Minibinder variants against a Halieaceae magnesium transporter

The target is a magnesium transporter from Halieaceae, or possibly one domain of it.

Target sequence: MQRTTLMLELEPRQVKALLAFTRQVSRDEVKRLLGDDVDPEAVISALEEFHWQLASSGDREALELMSRYG

Starting binder: SLVERIVREAVKLKTEEEVQRLAQRVASLIKEDRIRKKVERGTAIYVSTILKNKQAGQEEEAAERLGSYAEFLRNLIREDRRLQQ

The two are predicted to dock like this:
């Protein structure tokens, strides 16, 4: 399986906004927005990976949210 | 309790290799595959962060992260047990 790797430099407010979005977005909302051509699980899992990568980098908010919500 | 025993072991670790071995052992206690994968990955992240905090002399940060790790474990172990009912 091929994987893409990238390095991002994000401002604290961009991180906070994306974490808030990741925590709240649902599979139904993704499907409604993007239609049947996009697998909602692919979107959700990519956002979850983003959350985990922030936690791995030591981001305090990501670690705190992960302790509550997994 | 189980979580308290794991946390006490976690604070004694000195190397990333030990962190990875702890993560595998803790994950092995989880029955549900999806939760097991989260526990393994999360343990590695939390405990590695705690190790780095301690190596940098950041004891307050390490203690705070240890509390977060304990909460992480409690929540996922509870969910795993719920799914076995």

Every structure here is computed rather than measured, and each effect on binding reflects how a predictive model judges the interface.

1. Q: The starting binder is our first baseline. Its Y46, on helix 3, lies against target L63, M66 and S67 and hydrogen-bonds to the backbone of L63 and S67. What does Y46→S do?

A: It is predicted to be severely damaging, and the baseline stays. The binder has no reliable placement, probably because serine is too short to replace either the ring's packing or the hydroxyl's reach.

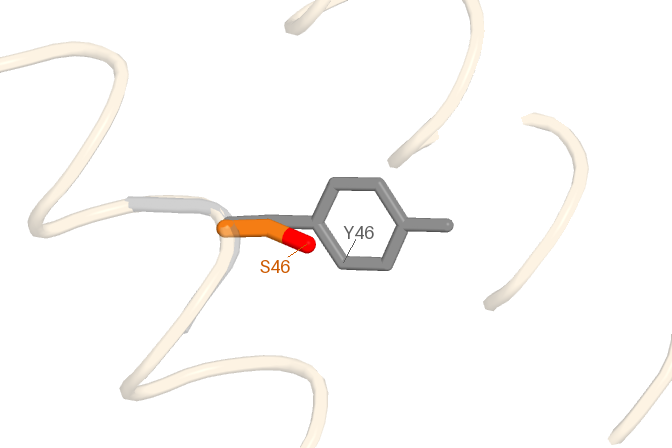
Y46→S in overlaid binders, old side chain gray and new orange, with no target residue (otherwise blue) near enough to draw. Each close-up shows one of several predicted models, with close polar atoms joined by dashes; a bond that most other predictions lack is treated as absent in the text.

2. Q: Binder R41 on helix 3 salt-bridges target E49 and touches W52. On helix 4, S68 grazes target S67, while N75 hydrogen-bonds to the target backbone at S67 and R68. How does R41→A/S68→D/N75→R fare?

A: It ranks far lower and is dropped. Its binding position is uncertain; losing the salt bridge and backbone bonds could each contribute.

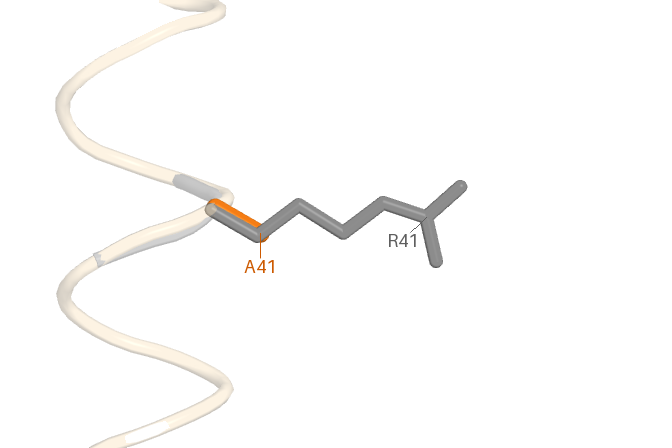
R41→A in overlaid binders, with no target residue in drawing range.

3. Q: Neither N53 on binder helix 3 nor K76's starting counterpart, L76 on helix 4, steadily touches the target. What follows from N53→L/L76→K?

A: The predicted effect is positive, and this becomes the baseline. K76 hydrogen-bonds to the backbone of target G70, while L53 has no steady partner. Elsewhere, binder T49 meets target L63, binder R65 moves from L63 to R60, and binder E71 hydrogen-bonds to S67. Binder Y46 loses its packing against S67, and N75 its bond to R68. Lysine's long polar reach may help, though neither mutation is tested alone.

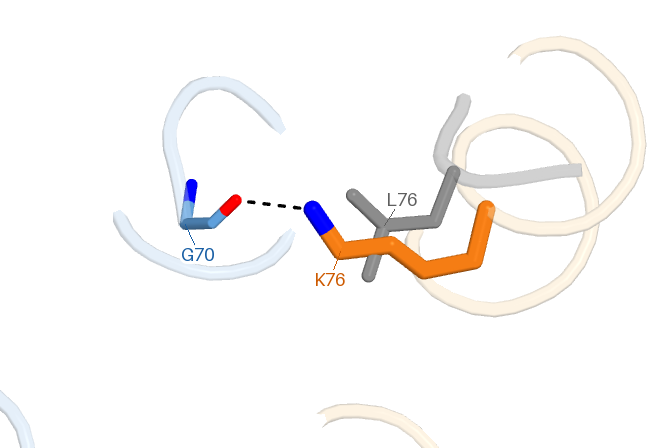
L76→K with target G70.

4. Q: Binder T49 on helix 3 touches target L63. On helix 4, R65 touches target R60, and E71 hydrogen-bonds to target S67. What about T49→V/R65→I/E71→R?

A: This variant ranks higher and takes over as baseline. V49 keeps the L63 contact, and I65 covers both R60 and L63. R71 retains the S67 bond and salt-bridges target E64, despite lying against the target's positive R68. More nonpolar surface around L63 and better charge matching near R60 and E64 plausibly share the credit.

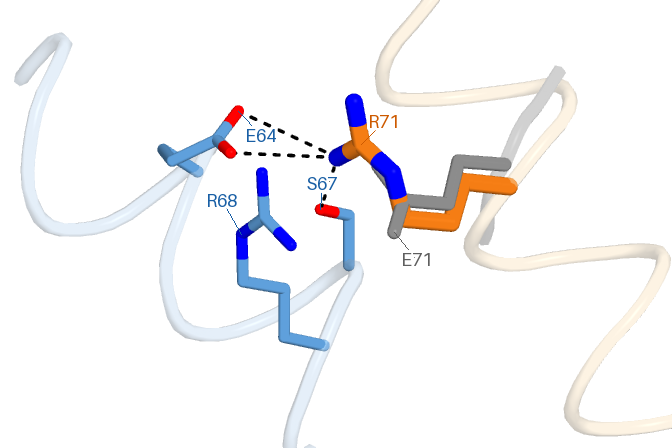
E71→R with target E64, S67 and R68.

5. Q: Binder R71 engages target E64, S67 and R68, and its neighbor F72 rests on target W52, M66 and S67. Where does R71→N/F72→V rank?

A: Far below the baseline, which stands. No dependable complex emerges. Both side chains shrink, so the salt bridge and aromatic packing are probably lost together.

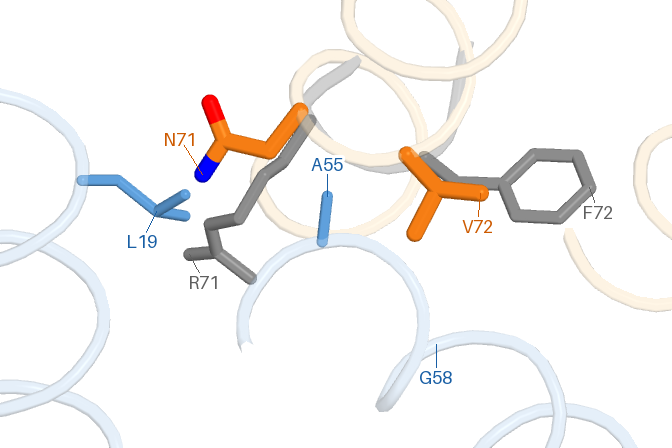
R71→N/F72→V in overlay, with target L19, A55 and G58.

6. Q: Binder I45 on helix 3 contacts target W52, A55 and S56. Binder I65 covers target R60 and L63, and S68 now hydrogen-bonds to target E64. What does I45→L/I65→D/S68→Y bring?

A: A strongly negative predicted effect, so the baseline holds. The contacts cannot be trusted, but aspartate beside nonpolar L63 and a ring replacing a small serine are both plausible liabilities.

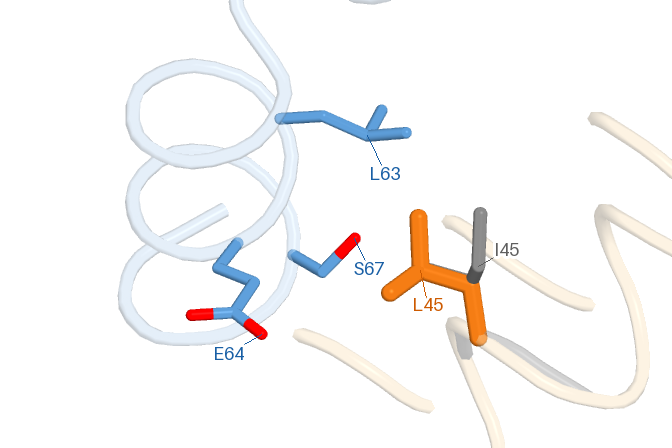
I45→L in overlay, with target L63, E64 and S67.

7. Q: Along binder helix 4, S68 bonds to target E64, F72 meets W52, M66 and S67, and K76 bonds to G70. How does S68→Q/F72→Q/K76→G compare?

A: It ranks much lower, lacks a credible placement and is set aside. Glutamine may substitute poorly for a hydrophobic ring, while glycine removes the lysine side chain and may loosen the helix.

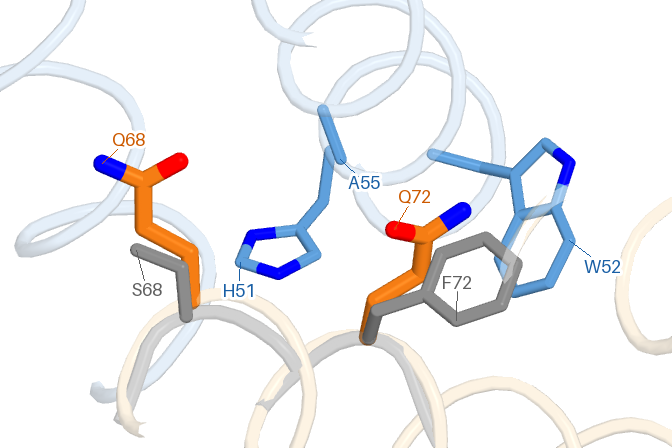
S68→Q/F72→Q in overlay, with target H51, W52 and A55.

8. Q: Binder I45 sits against target W52, A55 and S56, V49 against L63, and S68 bonds to E64. What happens with I45→W/V49→G/S68→Q?

A: Heavy damage is predicted, and nothing carries forward. The docking is unresolved; tryptophan may crowd the interface, and glycine may cost both packing and helix stability.

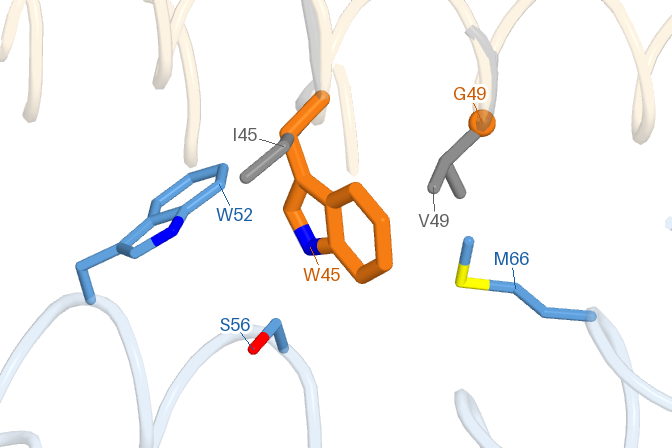
I45→W/V49→G in overlay, with target W52, S56 and M66.

9. Q: Binder R41 pairs with target E49 and, like I45, touches target W52, while I65 meets target R60 and L63. What do the rings of R41→H/I45→Y/I65→W do?

A: The variant ranks far lower, leaving the baseline in place. No convincing arrangement appears. Histidine is unlikely to preserve the salt bridge, and the larger rings may not fit.

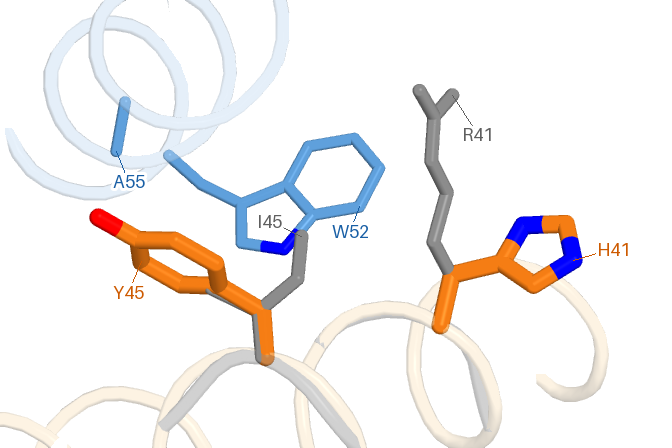
R41→H/I45→Y in overlay, with target W52 and A55.

10. Q: Binder R41 and helix 4's E61 form salt bridges with target E49 and R60, respectively, and binder S68 bonds to E64. What is the effect of R41→I/E61→D/S68→H?

A: It is predicted to be very damaging and is not kept. D61 still pairs with R60, but I41 only touches target W52, and H68 leans on E64 without a hydrogen bond. Packing alone apparently cannot replace those polar interactions.

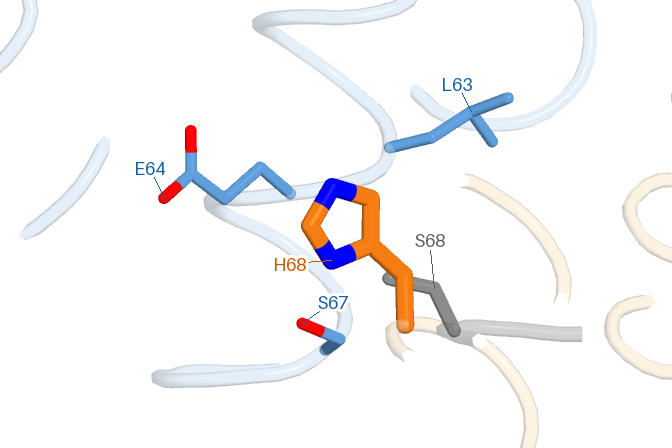
S68→H with target L63, E64 and S67.

11. Q: Binder Q20 on helix 2 has no steady partner, I45 touches target W52, A55 and S56, and Y46 bonds to the target backbone. How does Q20→Y/I45→L/Y46→F do?

A: The predicted effect is sharply negative, and the baseline remains. Placement is unreliable. Phenylalanine's missing hydroxyl is one suspect, although the other mutations may matter too.

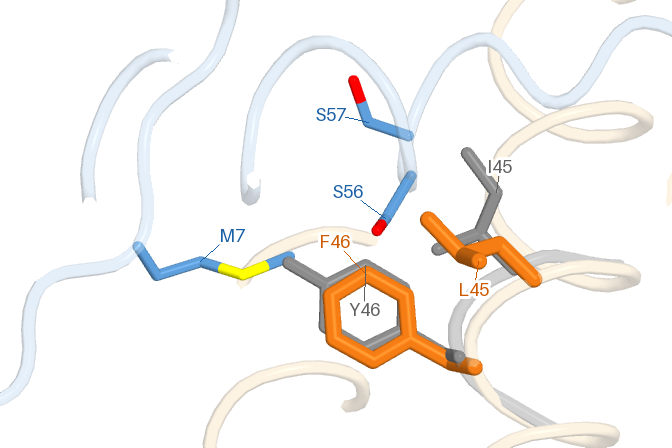
I45→L/Y46→F in overlay, with target M7, S56 and S57.

12. Q: Binder Y46 and V49 both touch target L63, with Y46 also reaching M66 and S67. What comes of Y46→L/V49→L?

A: It ranks much lower and is discarded, with no well-defined complex. Leucine cannot make tyrosine's side-chain hydrogen bonds, suggesting that hydrophobicity alone is insufficient here.

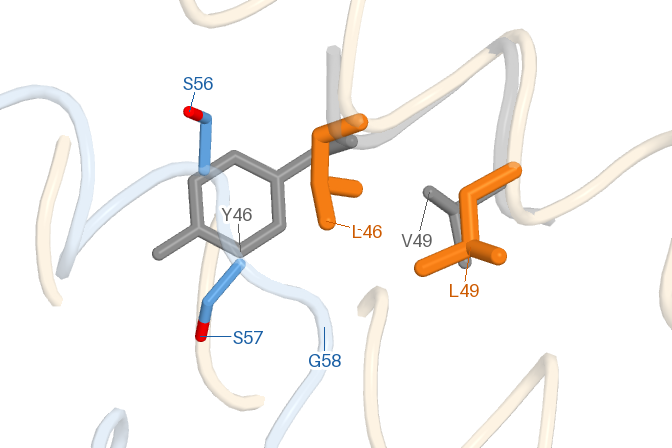
Y46→L/V49→L in overlay, with target S56, S57 and G58.

13. Q: G42 on binder helix 3 just brushes target W52, and binder S68 bonds to E64. Where does G42→K/S68→N land?

A: Far lower, so the baseline is unchanged. The geometry is uncertain, but lysine may fill space that W52 needs, and asparagine may misalign the bond to E64.

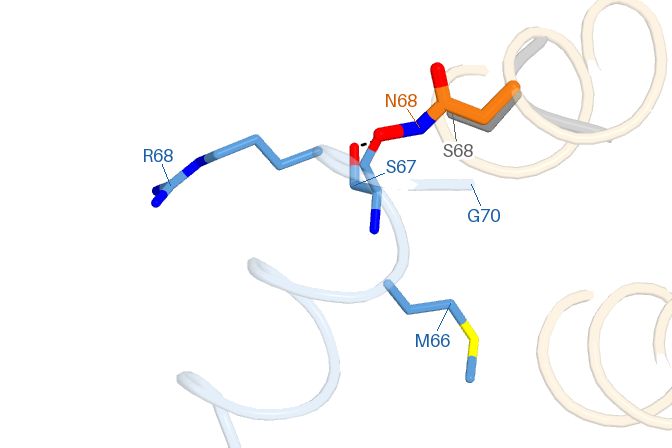
S68→N in overlay, with target M66, S67, R68 and G70.

14. Q: Binder Y46 bonds to the backbone of target L63 and S67. Binder L53 now touches target R60, the salt-bridge partner of binder E61. What about Y46→F/L53→M/E61→R?

A: The combination is predicted to be highly damaging and is left behind. With no trustworthy contacts to inspect, the lost hydroxyl and repulsion from R60 are only candidate explanations.

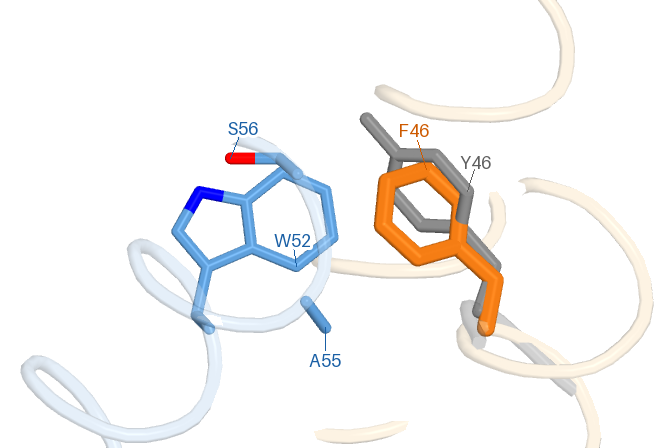
Y46→F in overlay, with target W52, A55 and S56.

15. Q: On binder helix 3, K38 salt-bridges target E48 and touches W52, which binder G42 skims. What does K38→F/G42→F produce?

A: A large negative effect is predicted, and the baseline stays. The binder finds no assured position. Phenylalanine cannot pair with E48, and the added rings may crowd W52.

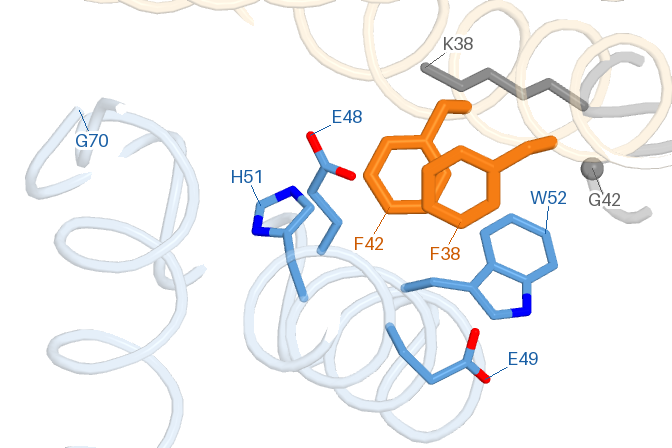
K38→F/G42→F with target E48, E49, H51, W52 and G70.

16. Q: Binder I45 contacts target W52, A55 and S56, while binder E61 and R71 pair with target R60 and E64. How does I45→K/E61→Q/R71→Q rank?

A: Much lower, and it is not adopted. Its docking is doubtful, perhaps because it places a charge in a largely nonpolar patch while removing salt bridges.

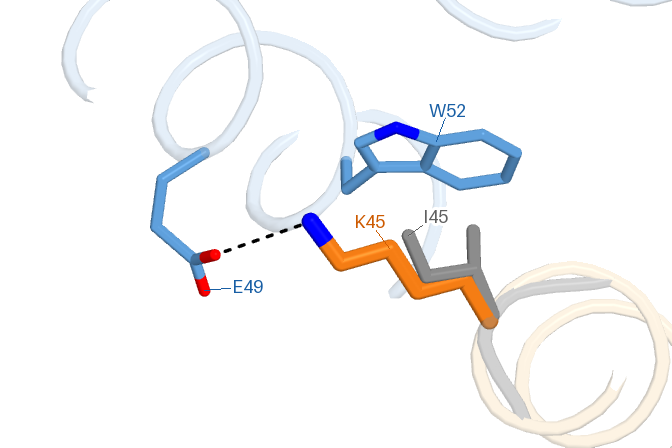
I45→K in overlay, with target E49 and W52.

17. Q: Binder I45 lies on target W52, A55 and S56. What does I45→M do alone?

A: It is predicted to be advantageous and joins the baseline. M45 keeps those partners and also reaches target L63, although binder K38 stops touching W52. Methionine's flexible, unbranched chain probably spans this patch better than isoleucine does.

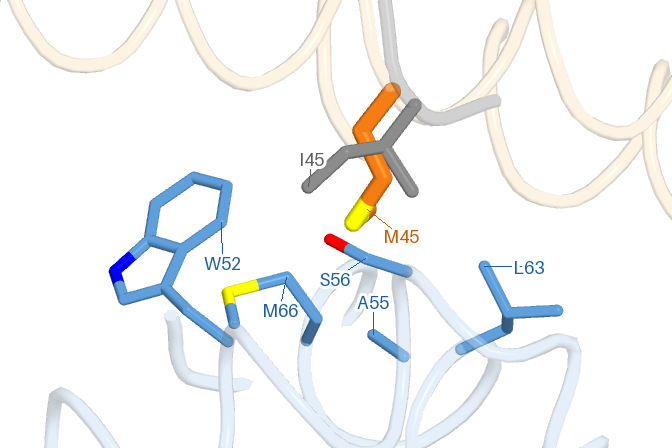
I45→M with target W52, A55, S56, L63 and M66.

18. Q: Binder F72 lies on target W52, M66 and S67. What does F72→L do alone?

A: The predicted effect is strongly negative, so F72 stays. No reliable complex is modelled. Since leucine is also hydrophobic, the ring's size and flat shape probably matter.

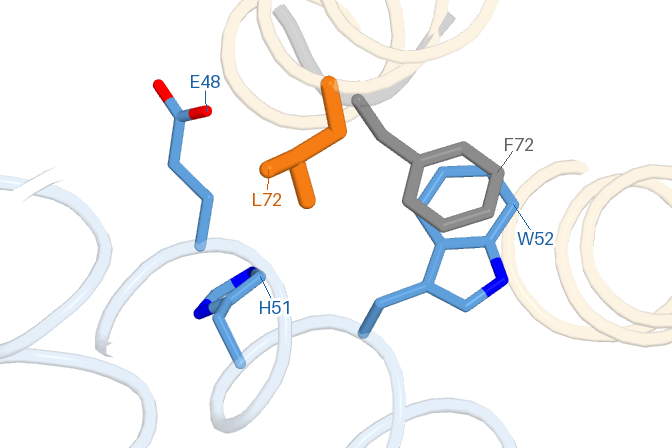
F72→L in overlay, with target E48, H51 and W52.

The best design is variant 17, which carries I45→M/T49→V/N53→L/R65→I/E71→R/L76→K. It ranks far above the start, and its interface is predicted with confidence.

Final binder: SLVERIVREAVKLKTEEEVQRLAQRVASLIKEDRIRKKVERGTAMYVSVILKLKQAGQEEEAAEILGSYARFLRNKIREDRRLQQ

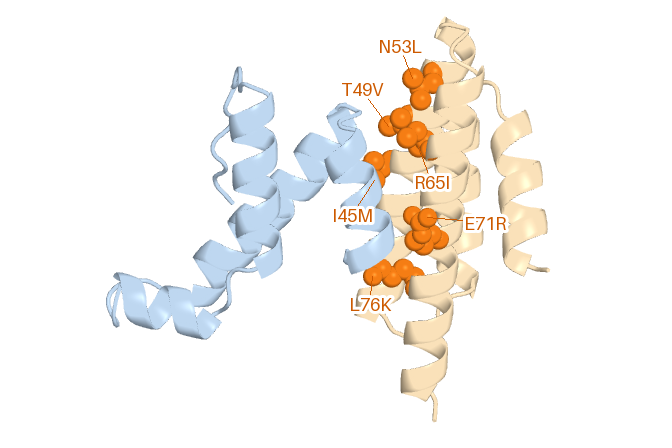
The final complex, target pale blue and binder pale orange, with side chains that differ from the start as orange spheres.

What does this target want from a binder? The predictions favor a hydrophobic center over target W52, L63 and M66: flexible methionine at binder position 45, phenylalanine at 72, and tyrosine at 46, whose hydroxyl can reach the target backbone. Single mutations support these choices. Nonpolar V49 and I65 are favored only as part of a group.

Around that center, the predictions favor polar partners: binder R41 for target E49, small S68 for target E64, and N75 and K76 for the target backbone at S67 and G70. Binder R71 lies against target S67 and R68, though its salt bridge is not evident in the final model.

The clearest things to avoid are serine at binder position 46 and leucine at 72. Combined mutations also caution, less directly, against bulk at 42 or 68, large rings or charge at 45, and giving up the salt bridges at the rim.